Designing a Minibinder for a Bacillota ACT Domain-Containing Protein

The target is an ACT domain-containing protein from Bacillota, possibly a single domain of it: MSVRQISIFVENQVGLLSEVTSLMSDNGVNLRALSIADTNDFGILRIIVEDVDAAAEILRQNGYIYTITEVLAVTMKDESGGLAEILKVLADANISLEYAYAFLLNKPGVACLIIRVDDNDVAEATLAAAGIKIASQDELF

The starting minibinder is: GESREERIRRFFRIFLEMKEMAKSGNPDAPELFELLVLRFGKKFPDVSPGKFEEVVKALTDALRSDDDDEASQEGLLEFLRRILEQ

All structures and binding outcomes below come from computation, and none is an experimental measurement.

The starting design serves as the reference until a variant outranks it. The first variant is M18→W/E31→N/L32→Y/E34→H. In the binder's first helix, M18 grazes target F42. In its second, E31 forms a salt bridge with target R46 and hydrogen bonds to S7, T69 and Y99, L32 lies against target F9, F42, G43 and I44, and E34 brushes target T67. Predicted affinity falls sharply, and no reliable binding arrangement emerges. The lost charge or the added bulk could be responsible, but the mutations cannot be judged separately.

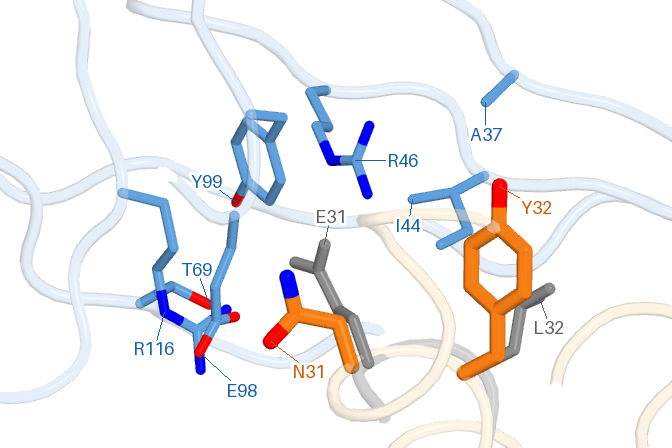
E31→N/L32→Y overlaid on the reference pose near target I44, R46 and Y99, with old side chains gray, new ones orange and target residues blue. Dashes in these pictures mark polar contacts in a single prediction; the text goes by what most predictions agree on, which may be fewer bonds.

L35→Q changes a second-helix leucine that rests on target F9, I44, Y66 and T67. The variant ranks far lower, and its position on the target becomes uncertain. A polar amide is probably a poor occupant of this largely hydrophobic patch, where it would shed water with little in return.

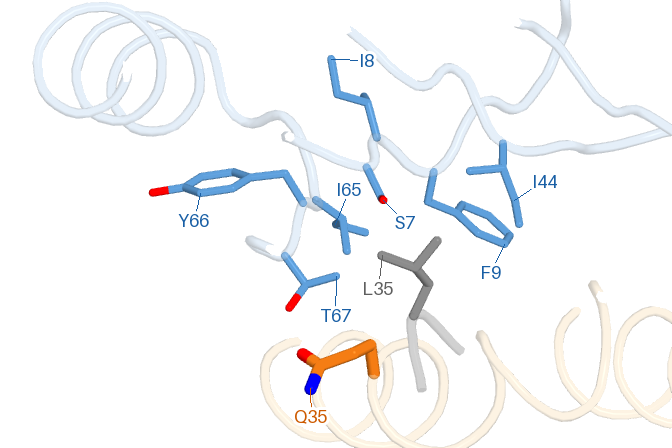
L35→Q overlaid on the reference pose beside target F9, I44, Y66 and T67.

E31→V replaces the binder glutamate that engages target R46, S7, T69 and Y99. Computed binding goes down steeply, leaving no dependable model of the complex. Valine can neither pair with arginine nor accept hydrogen bonds through its side chain, which suggests that this polar site needs a polar partner.

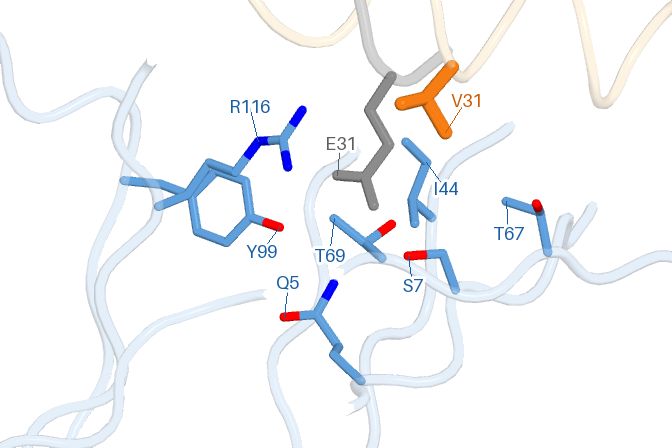
E31→V with target S7, I44, T69 and Y99.

In the first helix, I14→V shortens a side chain that touches target F42. The modelled interaction gets much weaker, and the binder has no well-defined placement. Only a methylene group is removed, so close packing here seems to matter, although the contacts do not fully explain so large an effect.

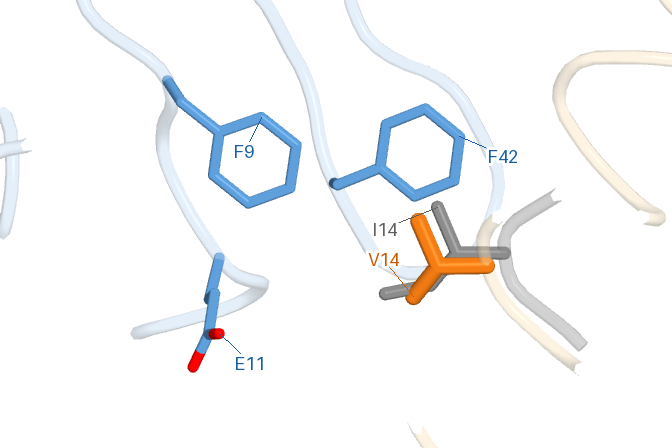
I14→V near target F9, E11 and F42.

I14→Y puts an aromatic ring at the same position, facing target F42. This variant ranks higher and becomes the reference. Y14 keeps that contact, extends to target F9, E11 and D41, and hydrogen bonds to E11. Nearby, binder E17 gains a hydrogen bond to target T39, and binder L36 takes up contact with target F9 as L32 loses it. Tyrosine probably suits the site because its ring fills space beside the phenylalanines while its hydroxyl reaches an acid.

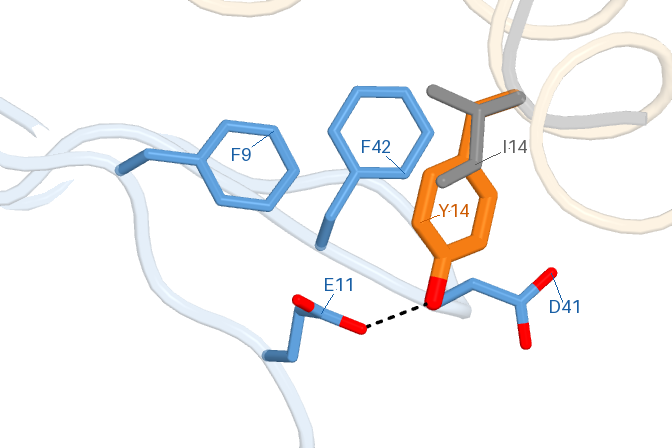
I14→Y among target F9, E11, D41 and F42.

R39→W alters a second-helix arginine that lies along target F9 and I65 and forms a salt bridge with E11. Predicted affinity is about unchanged, and the reference keeps R39. Tryptophan preserves the contacts with F9 and I65 without the salt bridge, so covering this surface may be as useful as supplying a charge.

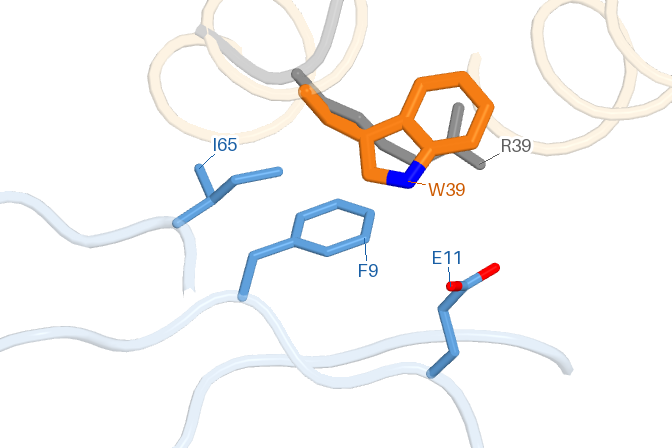
R39→W beside target F9, E11 and I65.

M21→Q changes a first-helix methionine that touches target T39. The variant ranks about level with the reference and is not kept. Glutamine makes the same contact, suggesting that this position tolerates either a polar or a nonpolar chain of similar length.

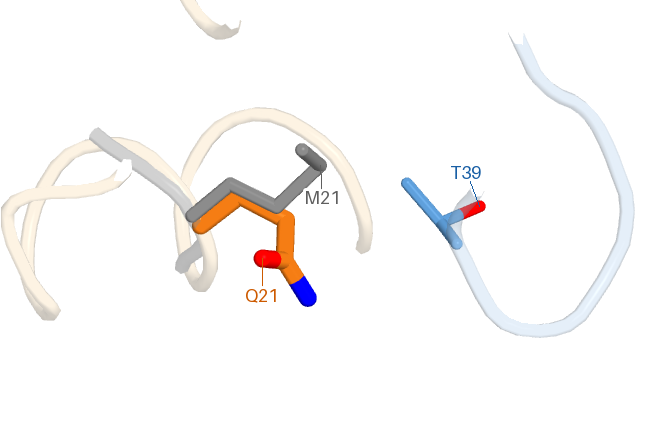
M21→Q next to target T39.

The next variant is Y14→W/E34→W/R39→Q/K42→Q. Binder Y14 and R39 both engage target F9 and E11, while binder E34 touches target T67 and binder K42 touches target I65. Together the mutations are predicted to weaken binding greatly, and no trustworthy complex results. Disturbing both partners of E11 while adding two bulky rings is a plausible cause, though no single mutation can be blamed.

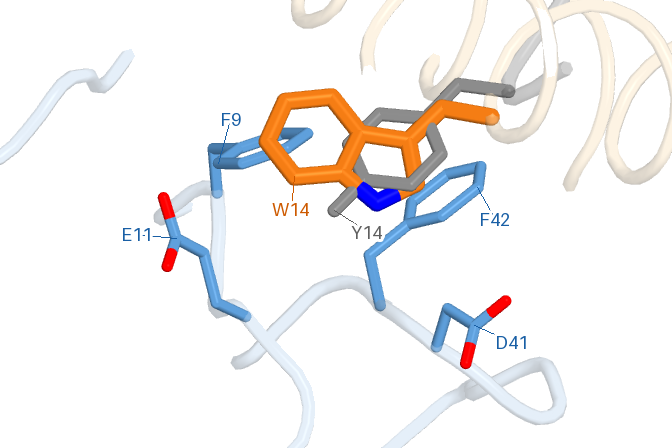
Y14→W with target F9, E11, D41 and F42.

R10→I/E17→L/D28→F/R39→Q replaces charged residues in both helices. Binder R10 skims target E11, and binder E17 hydrogen bonds to target T39 near D41 and F42. Binder D28 and R39 form salt bridges with target R46 and E11, respectively. The variant ranks far lower, with no settled binding mode. Since R39 has already proved replaceable, losing the bridge from D28 is one suspect, but it is not tested alone.

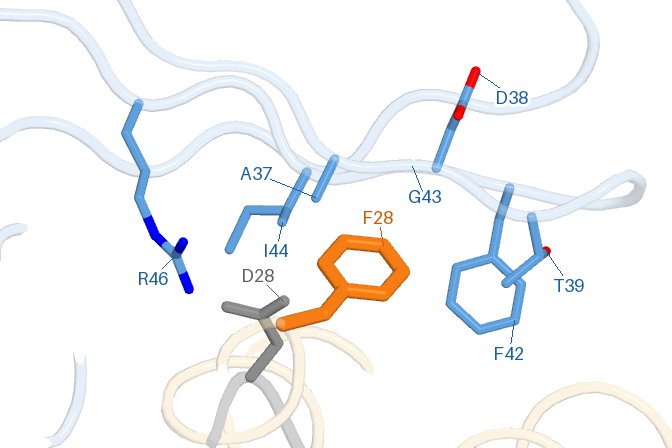
D28→F near target A37, I44 and R46.

E31→W substitutes a large ring for the binder glutamate, which in this reference pairs with target R46 and hydrogen bonds to Q5, S7, T69 and Y99. Predicted affinity falls a long way, and the binder cannot be placed reliably. A large hydrophobic residue does no better than a small one here, pointing to a need for the carboxylate.

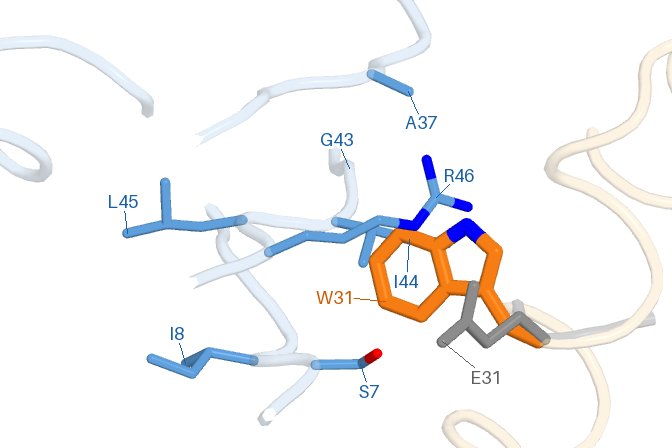
E31→W overlaid on the reference pose near target S7, I44 and R46.

E17→R reverses a charge in the first helix. The glutamate hydrogen bonds to target T39 and touches F42, but also sits close to the like-charged target D41. Computed binding goes up, and the variant becomes the reference. R17 lies against target T39 and F42, and binder K42 gains contact with target G63. The arginine forms no salt bridge, so relief of repulsion from D41 is the likelier explanation.

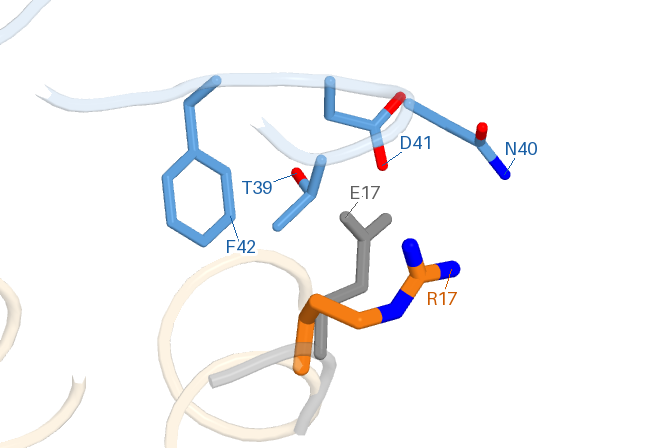
E17→R beside target T39, D41 and F42.

R17→K/L32→M/L35→F/K42→T follows. Binder R17 touches target T39 and F42, L32 touches target F42 and I44, L35 sits among target F9, I44 and I65 to T67, and K42 meets target G63 and I65. The modelled interaction gets much weaker. Yet K17 forms a salt bridge with target D41, M32 spreads to target A37 and D38, and F35 reaches target S7 and I8. Meanwhile, binder E31 loses its hydrogen bonds to target T69 and Y99, and binder P27 leaves target E98. The larger side chains may shift the helix, a reminder that added contacts need not mean a better fit.

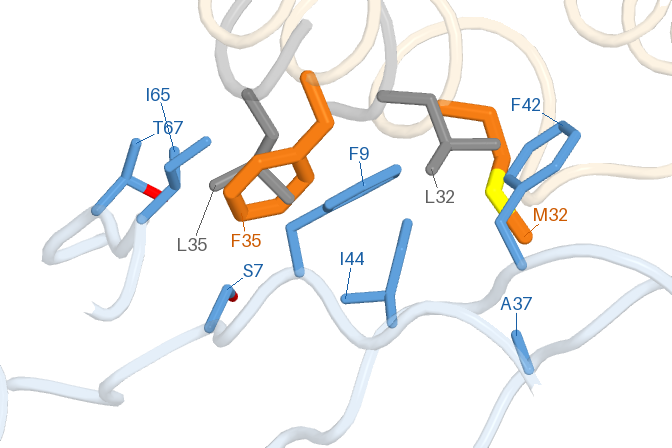
L35→F/L32→M against target F9, A37, F42 and I44.

In M18→I/E31→D/L38→M/K42→Q, two of the old binder residues make only glancing contact, M18 with target F42 and L38 with target I65 to T67. Binder E31 bridges to target R46 and R116 amid its hydrogen bonds, and binder K42 touches target G63 and I65. Predicted affinity rises, and all four mutations enter the reference. I18 now rests on target F42, M38 covers target I65 and T67, and Q42 hydrogen bonds to the backbone of target G63. D31 gives up the hydrogen bonds but retains the salt bridges. Snugger packing may explain the gain, though the credit belongs to the set.

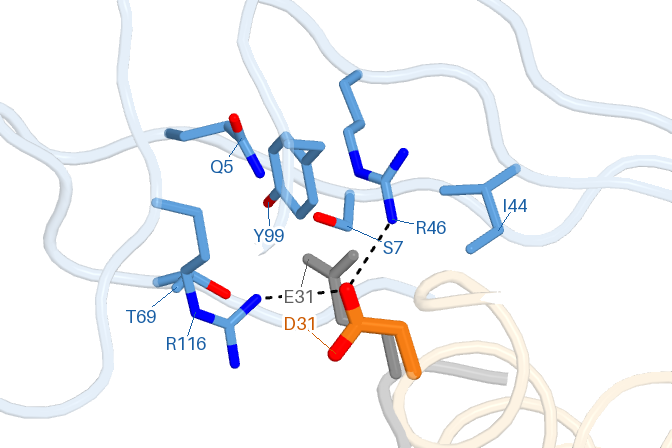
E31→D with target S7, R46, Y99 and R116.

R39→W is tried on this new background, where the binder arginine still contacts target F9 and I65 and pairs with E11. Computed binding hardly moves, so R39 stays. The tryptophan covers the same hydrophobic residues and this time hydrogen bonds to E11, apparently an even trade.

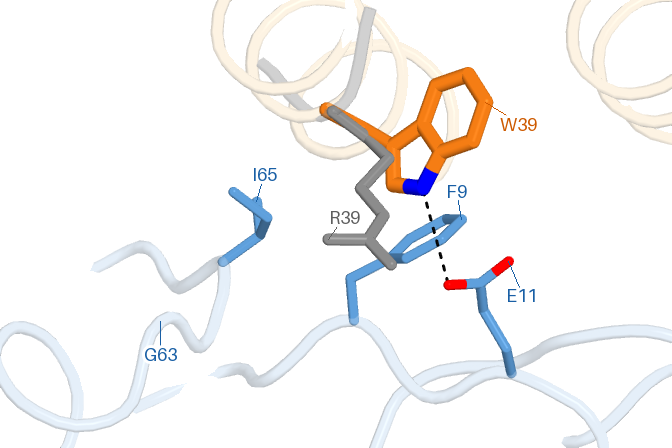
R39→W among target F9, E11, G63 and I65.

Y14→F/D28→N/D31→Y/R39→I changes the binder residues that engage target E11, namely Y14 and R39, and the aspartates that pair with target R46, of which D31 also reaches R116. This combination is predicted to weaken binding severely and yields no credible bound structure. Stripping polar partners from both sites is the likely cause. The result cannot tell us how much the tyrosine hydroxyl matters by itself.

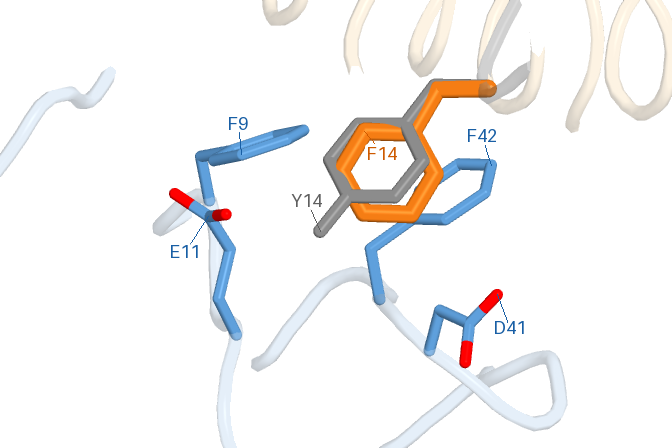
Y14→F overlaid on the reference pose near target F9, E11, D41 and F42.

D31→E lengthens the binder acid that bridges to target R46 and R116. The variant ranks about the same, and D31 is retained. Glutamate keeps the bridge to R46, loses that to R116, hydrogen bonds to target S7 and touches I44. Charge therefore seems more important than length, and the earlier gain probably arose among the mutations at binder positions 18, 38 and 42.

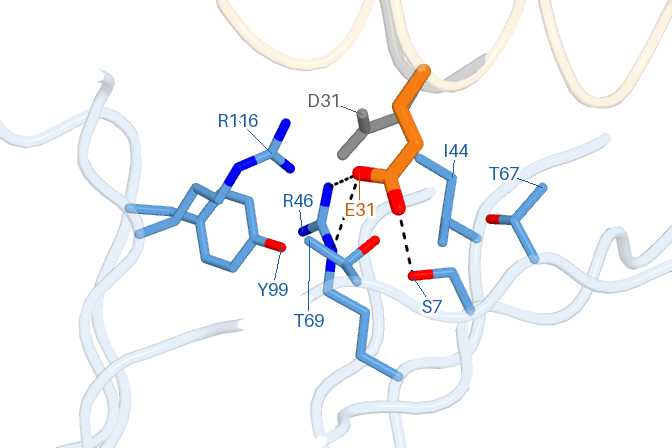
D31→E near target S7, I44, R46 and R116.

E78→Q neutralizes a residue in the binder's fourth helix that has no persistent contact with the target. Predicted affinity holds steady, and the mutation is not adopted. The glutamine also stays clear of the target, which probably explains the lack of effect.

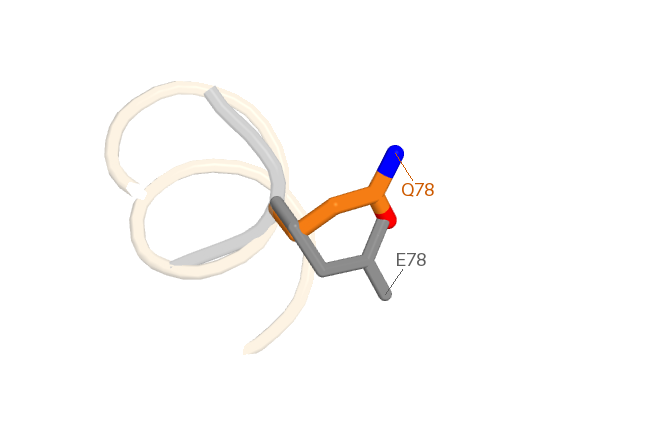
E78→Q, with no target residue close enough to draw.

I18→W/L35→M/M38→Y/Q42→K affects both interface helices. Binder I18 touches target F42, L35 sits on the patch around target F9 and I44, M38 covers target I65 and T67, and Q42 bonds to the backbone of target G63. Computed binding drops heavily, and the binder's placement is no longer dependable. The new rings may crowd the interface, and the hydrogen bond from Q42 is forfeited, but these effects cannot be separated.

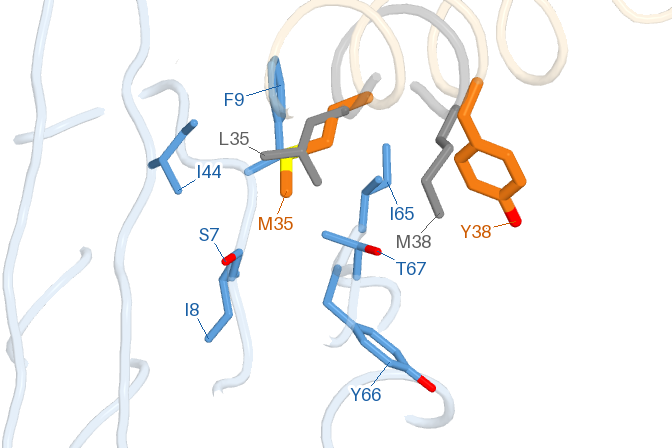
L35→M/M38→Y beside target F9, I44, I65 and T67.

D66→P changes a binder loop residue with no lasting target contact. The modelled interaction is essentially the same, and the reference stands. Proline makes no steady contact either, and the loop appears to accommodate its restricted backbone.

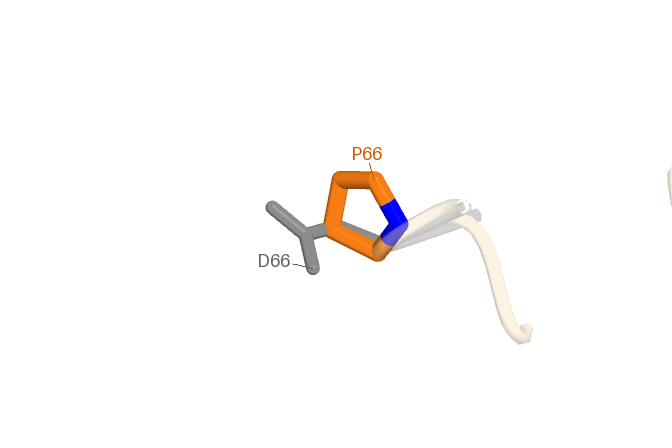
D66→P, with no target residue near enough to show.

The best design carries I14→Y/E17→R/M18→I/E31→D/L38→M/K42→Q. It ranks far higher than the starting design, and its interface is predicted with confidence.

Its sequence is: GESREERIRRFFRYFLRIKEMAKSGNPDAPDLFELLVMRFGQKFPDVSPGKFEEVVKALTDALRSDDDDEASQEGLLEFLRRILEQ

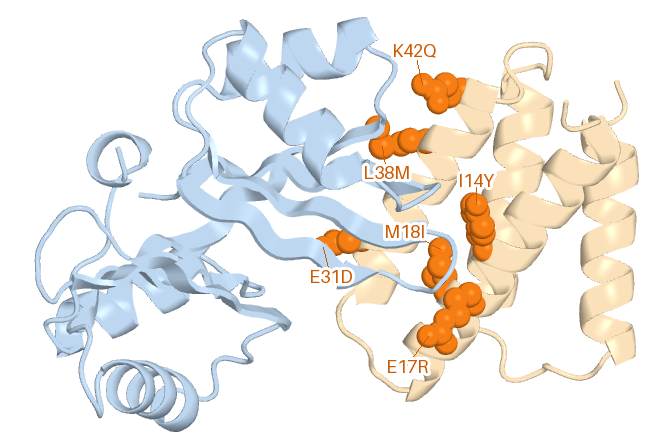
The final complex, with the target pale blue, the binder pale orange and side chains that differ from the start as orange spheres.

The predictions favor a binder that lays two helices across the target's hydrophobic strand residues F9, F42, I44 and I65. Binder L35 sits in the middle of this surface, supported by L32, with I18 and M38 covering its margins. Position 14 is best served, among the residues tried, by tyrosine, which combines aromatic packing with a hydrogen bond to target E11.

Around this core, the predictions favor complementary charge. Binder position 31 needs an acid, either aspartate or glutamate, facing target R46, which binder D28 also engages. The acidic edge formed by target E11 and D41 is met by binder R10, R13 and R39, and arginine is preferred to glutamate at nearby position 17. Binder Q42 adds a backbone hydrogen bond at target G63. There is latitude for tryptophan at binder position 39 and glutamine at 21, while the changes away from the interface bring no predicted gain.

The clearest things to avoid in the binder are a hydrophobic residue at 31, a polar one at 35, a smaller one at 14, and negative charge beside target D41. Adding bulk at several interface positions at once also fares poorly in the predictions, even when it creates new contacts.